The target was subunit G of formylmethanofuran dehydrogenase from Methanosarcinaceae, with the sequence: MVKADKKNKKIVQSEKCIGCGICYSVCPVNAKLMKKDDFDPETAELAIRIIDGVAIISDDVCIRCGACSKICPVESLTLVELETATA

The starting binder was a nanobody of 118 residues: QLQLVESGGGLVQAGGSLRLSCTASGSIYAAGWFRQGPGKEREFVASINVEVGPTYYADSVKGRFTISRDNAKNTLYLQMNSLKSEDTAVYYCAAVEQLYEYDYEMHWGKGTRVTVSS

This is the structural model for those sequences.
């Protein structure tokens, strides 16, 4: 069984992003932060932010689960495997 | 299975106002409005995140449209002011259902038609 970790995967963004922010809401890192009583969207260590109408993914914080790519209505975000097998 | 019912569409004169509603059969995690005009691809209009998260708007509707929600009624609203002919479209409600912790599903309404006459 191959353990998936965030070094073998990456979320890649295309230019299709429309700034809807649904990925922000479904991100498990963001969701945990948003459940806190003192959540502050300006200071929280979010994995996804919407900046100037574009989703920005923080590679260091992202757990590369693919929830954002699955839910994206315009398929702007994709979870790609960087290295899963060697030929 | 989460079900979404849009209402409030119709014929309105340019410069007028219209309010769309979308009622869900259960709780909404995040939601938005999309539209598809004649001969065009479906485009984003507005979204609202979970209660504490931000709202977003397409540039073409900023300052004219307002998204809101009433969680007690599981209802999403789109207030449309200063309507233009280019706003003519079928408007779709979309909502994210949380099935499980970190497991989400998007659901779409059947749409409500908005026609803006000059």

The site on the target was largely nonpolar. A loop from Ile18 to Gly21 led into a helical stretch bearing Ile22, Tyr24, Ser25 and Val26, with Met34, Pro41, Ile50, Ile71 and Pro73 among the surrounding residues. Numbering is sequential along each chain and follows no antibody scheme. Each candidate was compared with its parent, the best design up to that point. All structures and binding effects came from computation, not measurement.

The first candidate combined Y29I, A30Y and M106L. Binder Tyr29 had touched target Val26 and hydrogen-bonded to the backbone of Ser25, which Ala30 only grazed, while Met106 lay against target Ile22, Ile71 and Pro73. Carrying these substitutions, the binder was predicted to bind better and became the parent. Ile29 lost the hydrogen bond and Leu106 lost Pro73, but Tyr30 bonded to the backbone of target Cys20 and covered Gly21, Ile22 and Ser25. Its ring plausibly filled vacant space, although its contribution was not isolated.

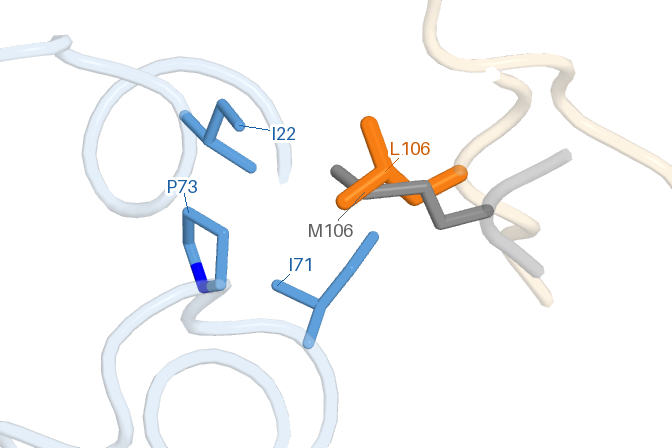
M106L beside target Ile22, Ile71 and Pro73, with the old side chain gray, the new one orange and the target residues blue. In every panel, a dashed line is a polar contact in that particular model; some don't hold up in repeat predictions, and the text doesn't count them.

Y30M, V52G and L106I altered the new tyrosine and leucine, along with binder Val52, which rested on target Met34 and Phe39. After these substitutions, the modelled binder likely bound more loosely. Met30 lost the Cys20 hydrogen bond, Gly52 made no lasting contact, and Ile106 exchanged target Ile22 for Pro73. Any of these losses could have contributed.

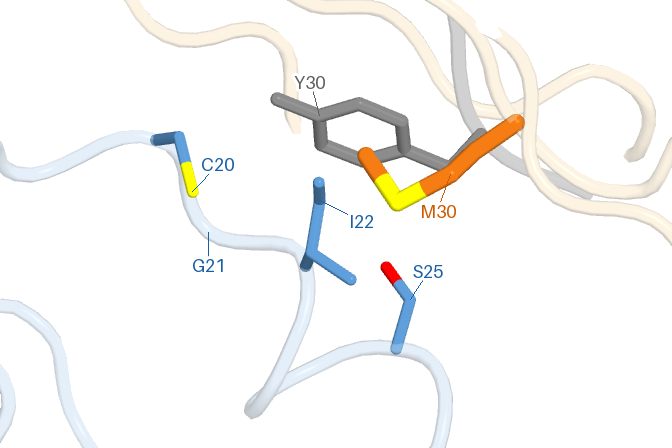
Y30M beside target Cys20, Gly21, Ile22 and Ser25.

Next came S47T, P54E and L106F. Binder Ser47 had hydrogen-bonded to the target Cys20 backbone, Pro54 had touched target Tyr24, and Leu106 had spanned Ile22 and Ile71. This variant was predicted to lower affinity. Glu54 bonded to Tyr24 and reached Pro41, but Thr47 lost its hydrogen bond, Phe106 kept only Ile22, and binder Asn49 lost its bond to target Ser25. The new polar contact apparently did not repay these losses.

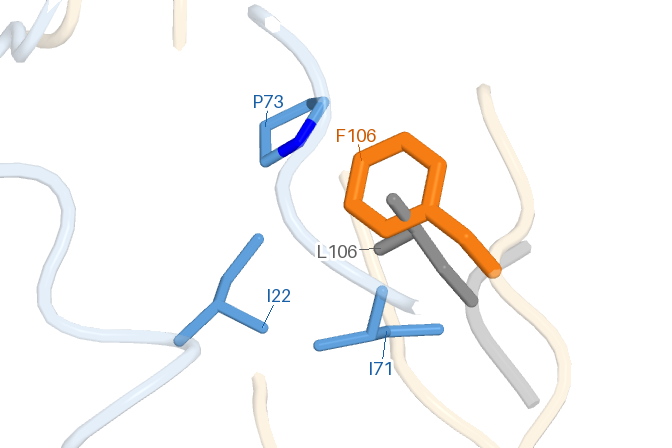
L106F beside target Ile22, Ile71 and Pro73.

Y30A and L106M restored the starting residues facing target Cys20 and Ile71, while P54V replaced the proline against Tyr24. In the prediction, this combination left affinity about the same, and the parent was retained. Ala30 lost the hydrogen bond and most of its packing, Val54 only brushed Tyr24, and Met106 held both target isoleucines. New contacts from binder Phe34 to Pro73 and Tyr56 to Cys20 may have compensated, but the contacts did not clearly explain the tie.

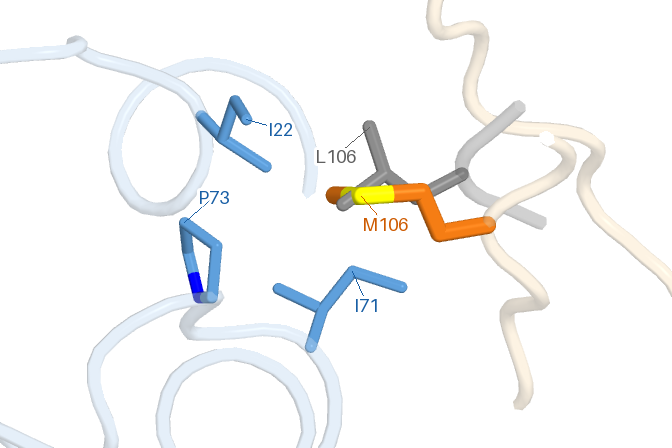
L106M beside target Ile22, Ile71 and Pro73.

I29H, Y102L and Y104M replaced binder residues that respectively grazed target Ser25 and lay against Pro28 and Val26. With all three, the binder was expected to bind worse than the parent. His29 gained a hydrogen bond to the Ser25 backbone and Met104 kept Val26, but Leu102 lost steady contact and binder Val96 shifted from Ile22 to Val26. Removing two broad aromatic rings may have cost more than the bond supplied.

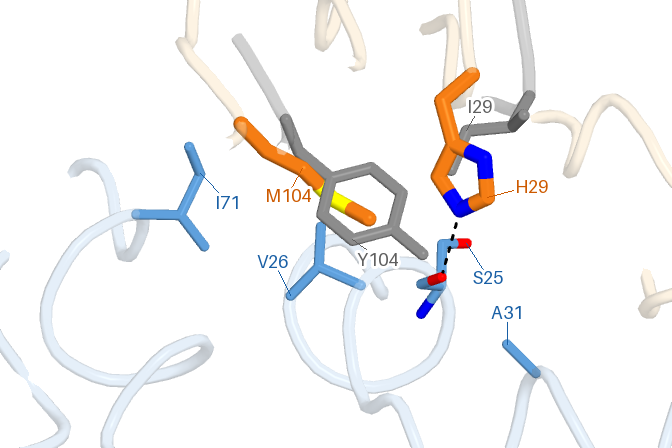
Y104M and I29H beside target Ser25, Val26, Ala31 and Ile71.

Y102M alone changed the binder tyrosine resting on target Pro28. After this substitution, the modelled binder likely bound as before, and the change was not kept. Methionine preserved the Pro28 contact, suggesting that a flexible nonpolar chain could serve here without a ring or hydroxyl.

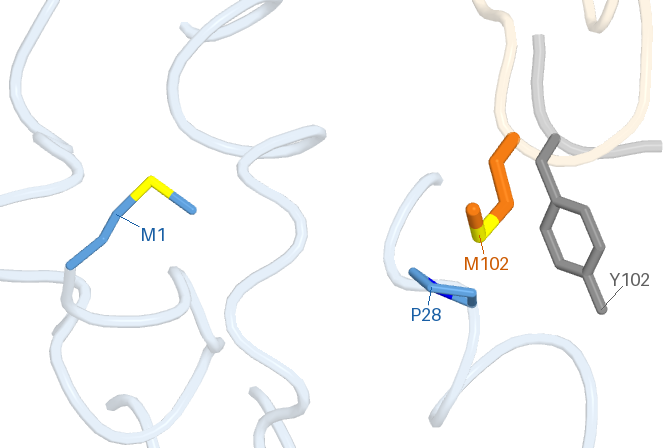
Y102M with target Met1 and Pro28.

P54F, Y56F and D103Y followed. Binder Pro54 had touched target Tyr24, Tyr56 had covered target Gly21 and Ile50, and Asp103 had no stable partner in this parent. The variant was computed to enhance affinity and became the parent. Phe54 reached Pro41, Phe56 added Tyr24, and binder Glu51 met target Met34, while Tyr103 remained unengaged. Removing the hydroxyl at position 56 may have eased the ring into nonpolar surroundings, though the three effects could not be separated.

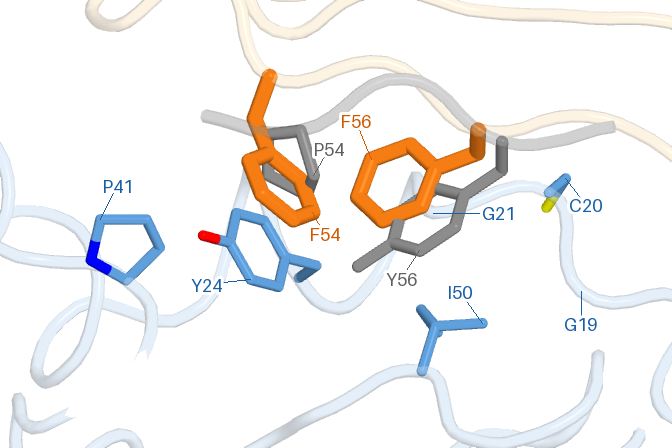
Y56F and P54F beside target Gly21, Tyr24, Pro41 and Ile50.

F54V then exchanged the binder ring against target Pro41 for a small branched side chain. This substitution improved predicted affinity and was carried forward. Val54 touched both Tyr24 and Pro41, although binder Glu51 left Met34. The gain belonged to this single change, probably because valine fitted against both target residues where phenylalanine had engaged only one.

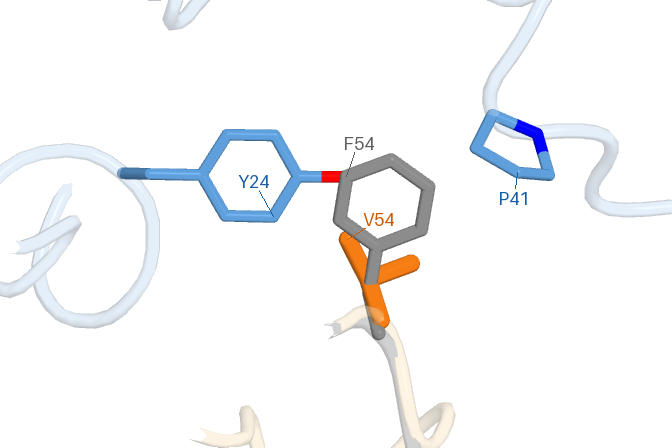
F54V beside target Tyr24 and Pro41.

Another candidate combined I29Y, Y104V and L106F. In the parent, binder Ile29 touched target Val26, Tyr104 bonded to the Val26 backbone and lay against Val26 and Ala67, and Leu106 bridged Ile22 and Ile71. Carrying these changes, the binder was predicted to bind far worse. Tyr29 moved to Ser25 and Phe106 kept both isoleucines, but Val104 lost the hydrogen bond and nearly all packing. Valine's short reach and lack of a side-chain donor offered a plausible, partial explanation.

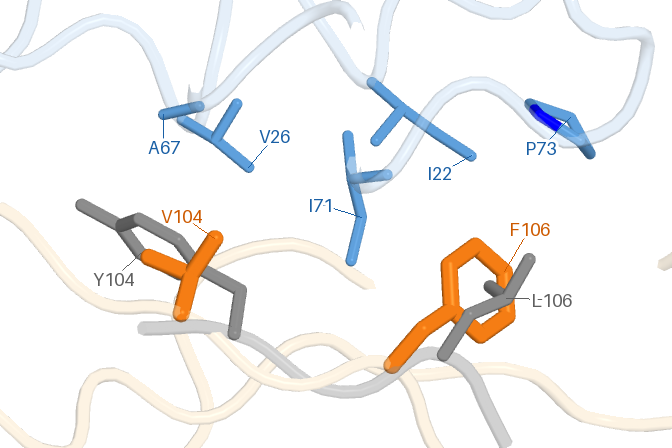
L106F and Y104V beside target Ile22, Val26, Ala67, Ile71 and Pro73.

Y30A, F56Y and L106M reverted the binder's tyrosine on target Cys20, its phenylalanine on Gly21, Tyr24 and Ile50, and its leucine on Ile22 and Ile71. After these reversions, the modelled binder likely bound far more loosely. Ala30 barely reached Ser25, Tyr56 traded Tyr24 for Cys20, and Met106 added Pro73. Binder Val54 also lost Tyr24. Since Ala30 and Met106 had been tolerated earlier, Tyr56 may have added a penalty, or the accompanying P54V may previously have masked their cost.

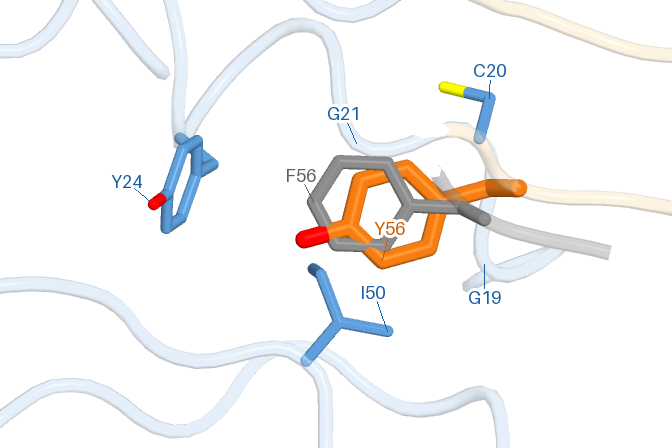
F56Y beside target Cys20, Gly21, Tyr24 and Ile50.

N49S, F56Y and L106V altered the same phenylalanine and leucine together with binder Asn49, which bonded to target Ser25 and touched Met34. This variant was predicted to lower affinity sharply. Ser49 made only glancing contacts, Tyr56 kept only Ile50, and Val106 only Ile71. The shorter side chains at positions 49 and 106 probably could not span the original distances.

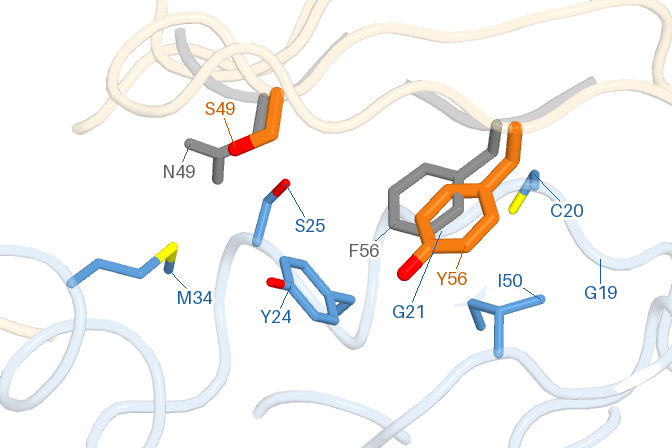
F56Y and N49S beside target Gly21, Tyr24, Ser25, Met34 and Ile50.

Y30F, S47P and L106V changed both binder residues that bonded to the target Cys20 backbone, plus the leucine on Ile22 and Ile71. Together they greatly weakened computed affinity. The binder adopted a different pose, with Phe30 grazing target Val26, Pro47 on Ile22, and Val106 on target Lys70 and Ile71. Losing both hydroxyls may have released the loop, although proline could also have distorted the nanobody backbone.

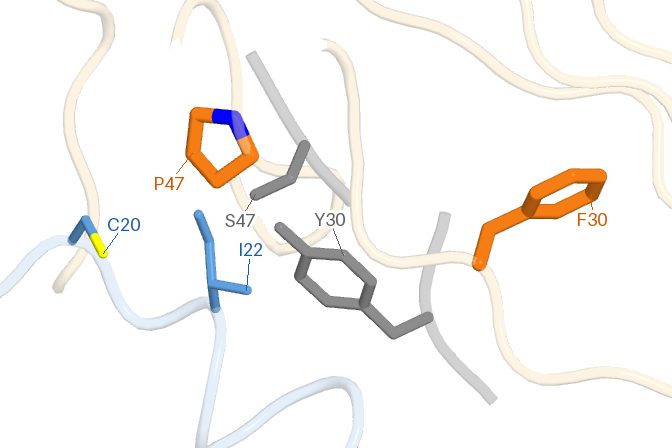
Y30F and S47P near target Cys20 and Ile22, with the old binder laid onto the new pose.

I29Y, A31G and F56Y involved binder Ile29 on target Val26, binder Ala31 without a steady contact, and Phe56 on Gly21, Tyr24 and Ile50. With these substitutions, the binder was expected to bind worse than the parent. Tyr29 bonded to the Ser25 backbone and Gly31 stayed unengaged, but Tyr56 retained only Ile50 and binder Tyr104 lost its bond to Val26. As with histidine, a hydrogen bond from position 29 seemed insufficient to offset losses elsewhere.

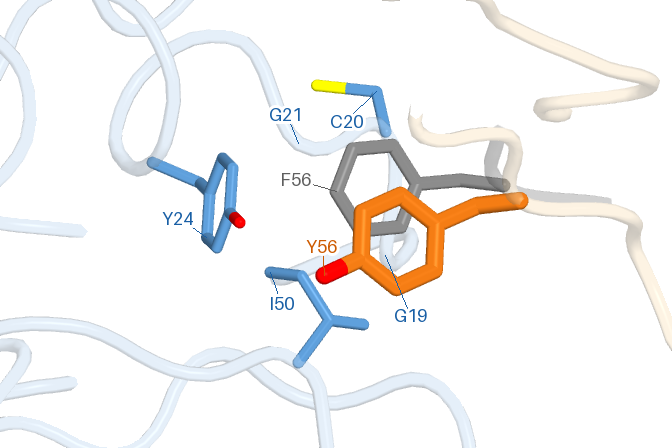
F56Y with target Gly19, Cys20, Gly21, Tyr24 and Ile50.

Y30A, V54I and F56Y changed the binder tyrosine on target Cys20 and both binder residues touching Tyr24. After these substitutions, the modelled binder likely bound much more loosely. Ala30 lost its hold on the loop, Ile54 kept Tyr24 but not Pro41, and Tyr56 again left Tyr24. Leu106 was unchanged, so a large drop with Ala30 and Tyr56 did not require methionine at position 106.

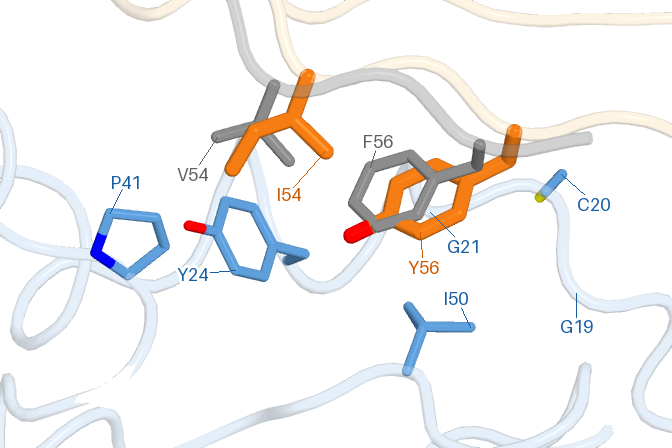
F56Y and V54I beside target Gly21, Tyr24, Pro41 and Ile50.

V54I, E105F and L106W enlarged binder Val54 on target Tyr24 and Pro41, binder Glu105 at the edge of Ile71, and Leu106 on Ile22 and Ile71. The variant was computed to lower affinity greatly. Ile54 traded Pro41 for Met34, Phe105 found no stable partner, and Trp106 touched Ile22 and Pro73 while bonding to the Ile71 backbone. Binder Tyr30 meanwhile lost its Cys20 bond and met Val26 and Ile71, suggesting that the bulky indole had disturbed its seating.

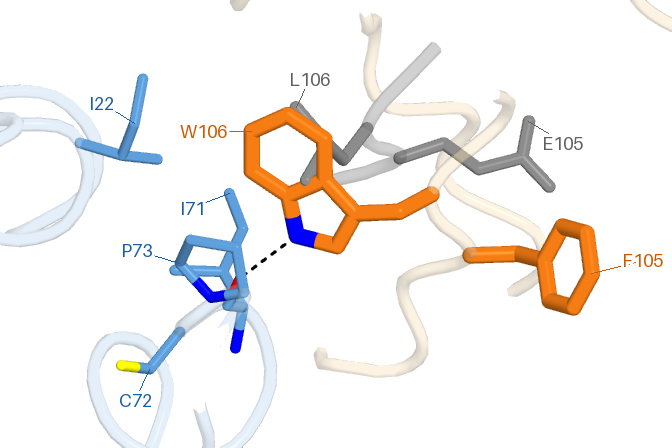
L106W and E105F beside target Ile22, Ile71, Cys72 and Pro73.

I29V, V96T and Y104K replaced binder Ile29 on target Val26, Val96 on Ile22 and Ile71, and Tyr104 on Val26 and Ala67. These changes weakened predicted affinity. All three new residues made only marginal contact, the Val26 hydrogen bond disappeared, and binder Tyr102 left Pro28. A hydroxyl and a charged amine were probably poor partners for this nonpolar surface.

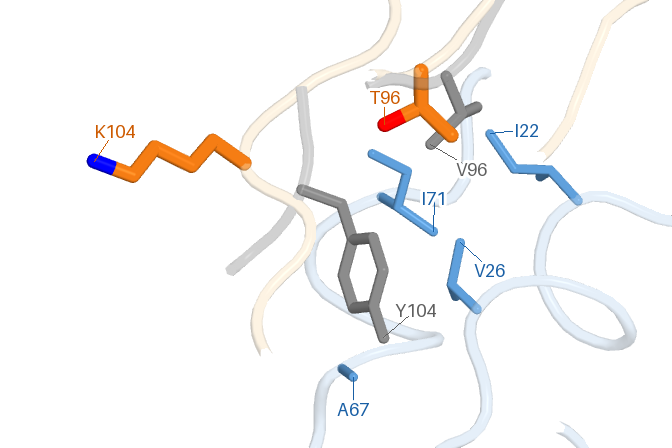
Y104K and V96T beside target Ile22, Val26, Ala67 and Ile71.

Y30I, V52Y and F56V changed binder Tyr30 on the target's Cys20 loop, Val52 on Met34 and Phe39, and Phe56 on Gly21, Tyr24 and Ile50. Carrying them, the binder was predicted to bind far worse. No reliable pose emerged, so contacts could not explain the result, though removing two interface rings while enlarging Val52 may have spoiled the fit.

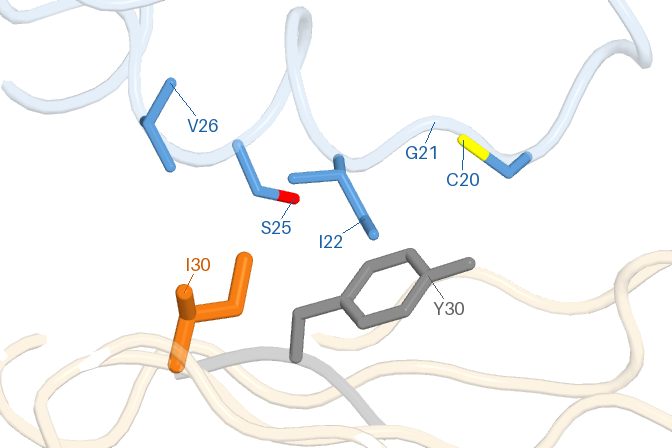
Y30I with target Cys20, Gly21, Ile22, Ser25 and Val26.

The best design was therefore the one produced by F54V. It differed from the start by Y29I, A30Y, P54V, Y56F, D103Y and M106L, and was predicted to bind far better, with a confidently modelled interface.

Its sequence was: QLQLVESGGGLVQAGGSLRLSCTASGSIIYAGWFRQGPGKEREFVASINVEVGVTFYADSVKGRFTISRDNAKNTLYLQMNSLKSEDTAVYYCAAVEQLYEYYYELHWGKGTRVTVSS

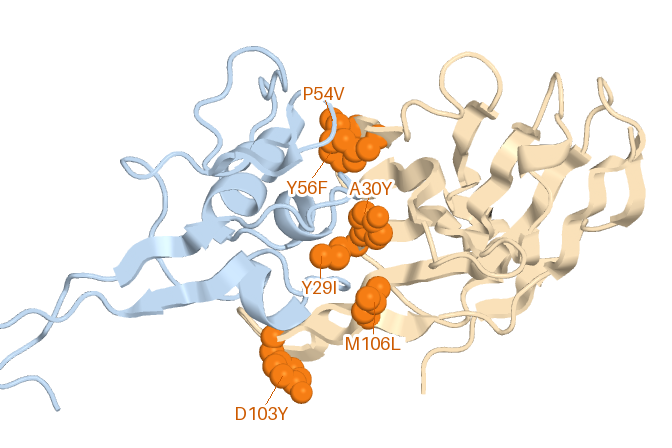
The final complex, with the target pale blue, the binder pale orange and the side chains that differ from the start as orange spheres.

Overall, the predictions favored close nonpolar packing around a few hydrogen bonds: binder Tyr30 and Ser47 to the target Cys20 backbone, Asn49 to Ser25, and Tyr104 to the Val26 backbone. Around target Tyr24, they favored phenylalanine at binder position 56 and a compact valine at 54, whose advantage over phenylalanine was the only gain isolated by a single substitution. Against target Ile22 and Ile71, they favored modest aliphatic side chains, as in binder Leu106 and Val96. Binder Phe34 and Phe44, never varied, covered the target's Ile18 loop, while Ile29 and Val52 supplied further nonpolar contact. Position 102 accepted tyrosine or methionine.

The predictions disfavored combinations that placed aromatic or β-branched residues at binder position 106, restored tyrosine at 56, shortened Asn49 or Val52, made position 96 polar, or replaced Ser47 or Tyr104. Replacing Tyr30 accompanied weaker predicted binding in all but one candidate. Because these substitutions came in groups, their individual costs remained inferences, but an added hydrogen bond repeatedly failed to compensate when existing contacts were lost.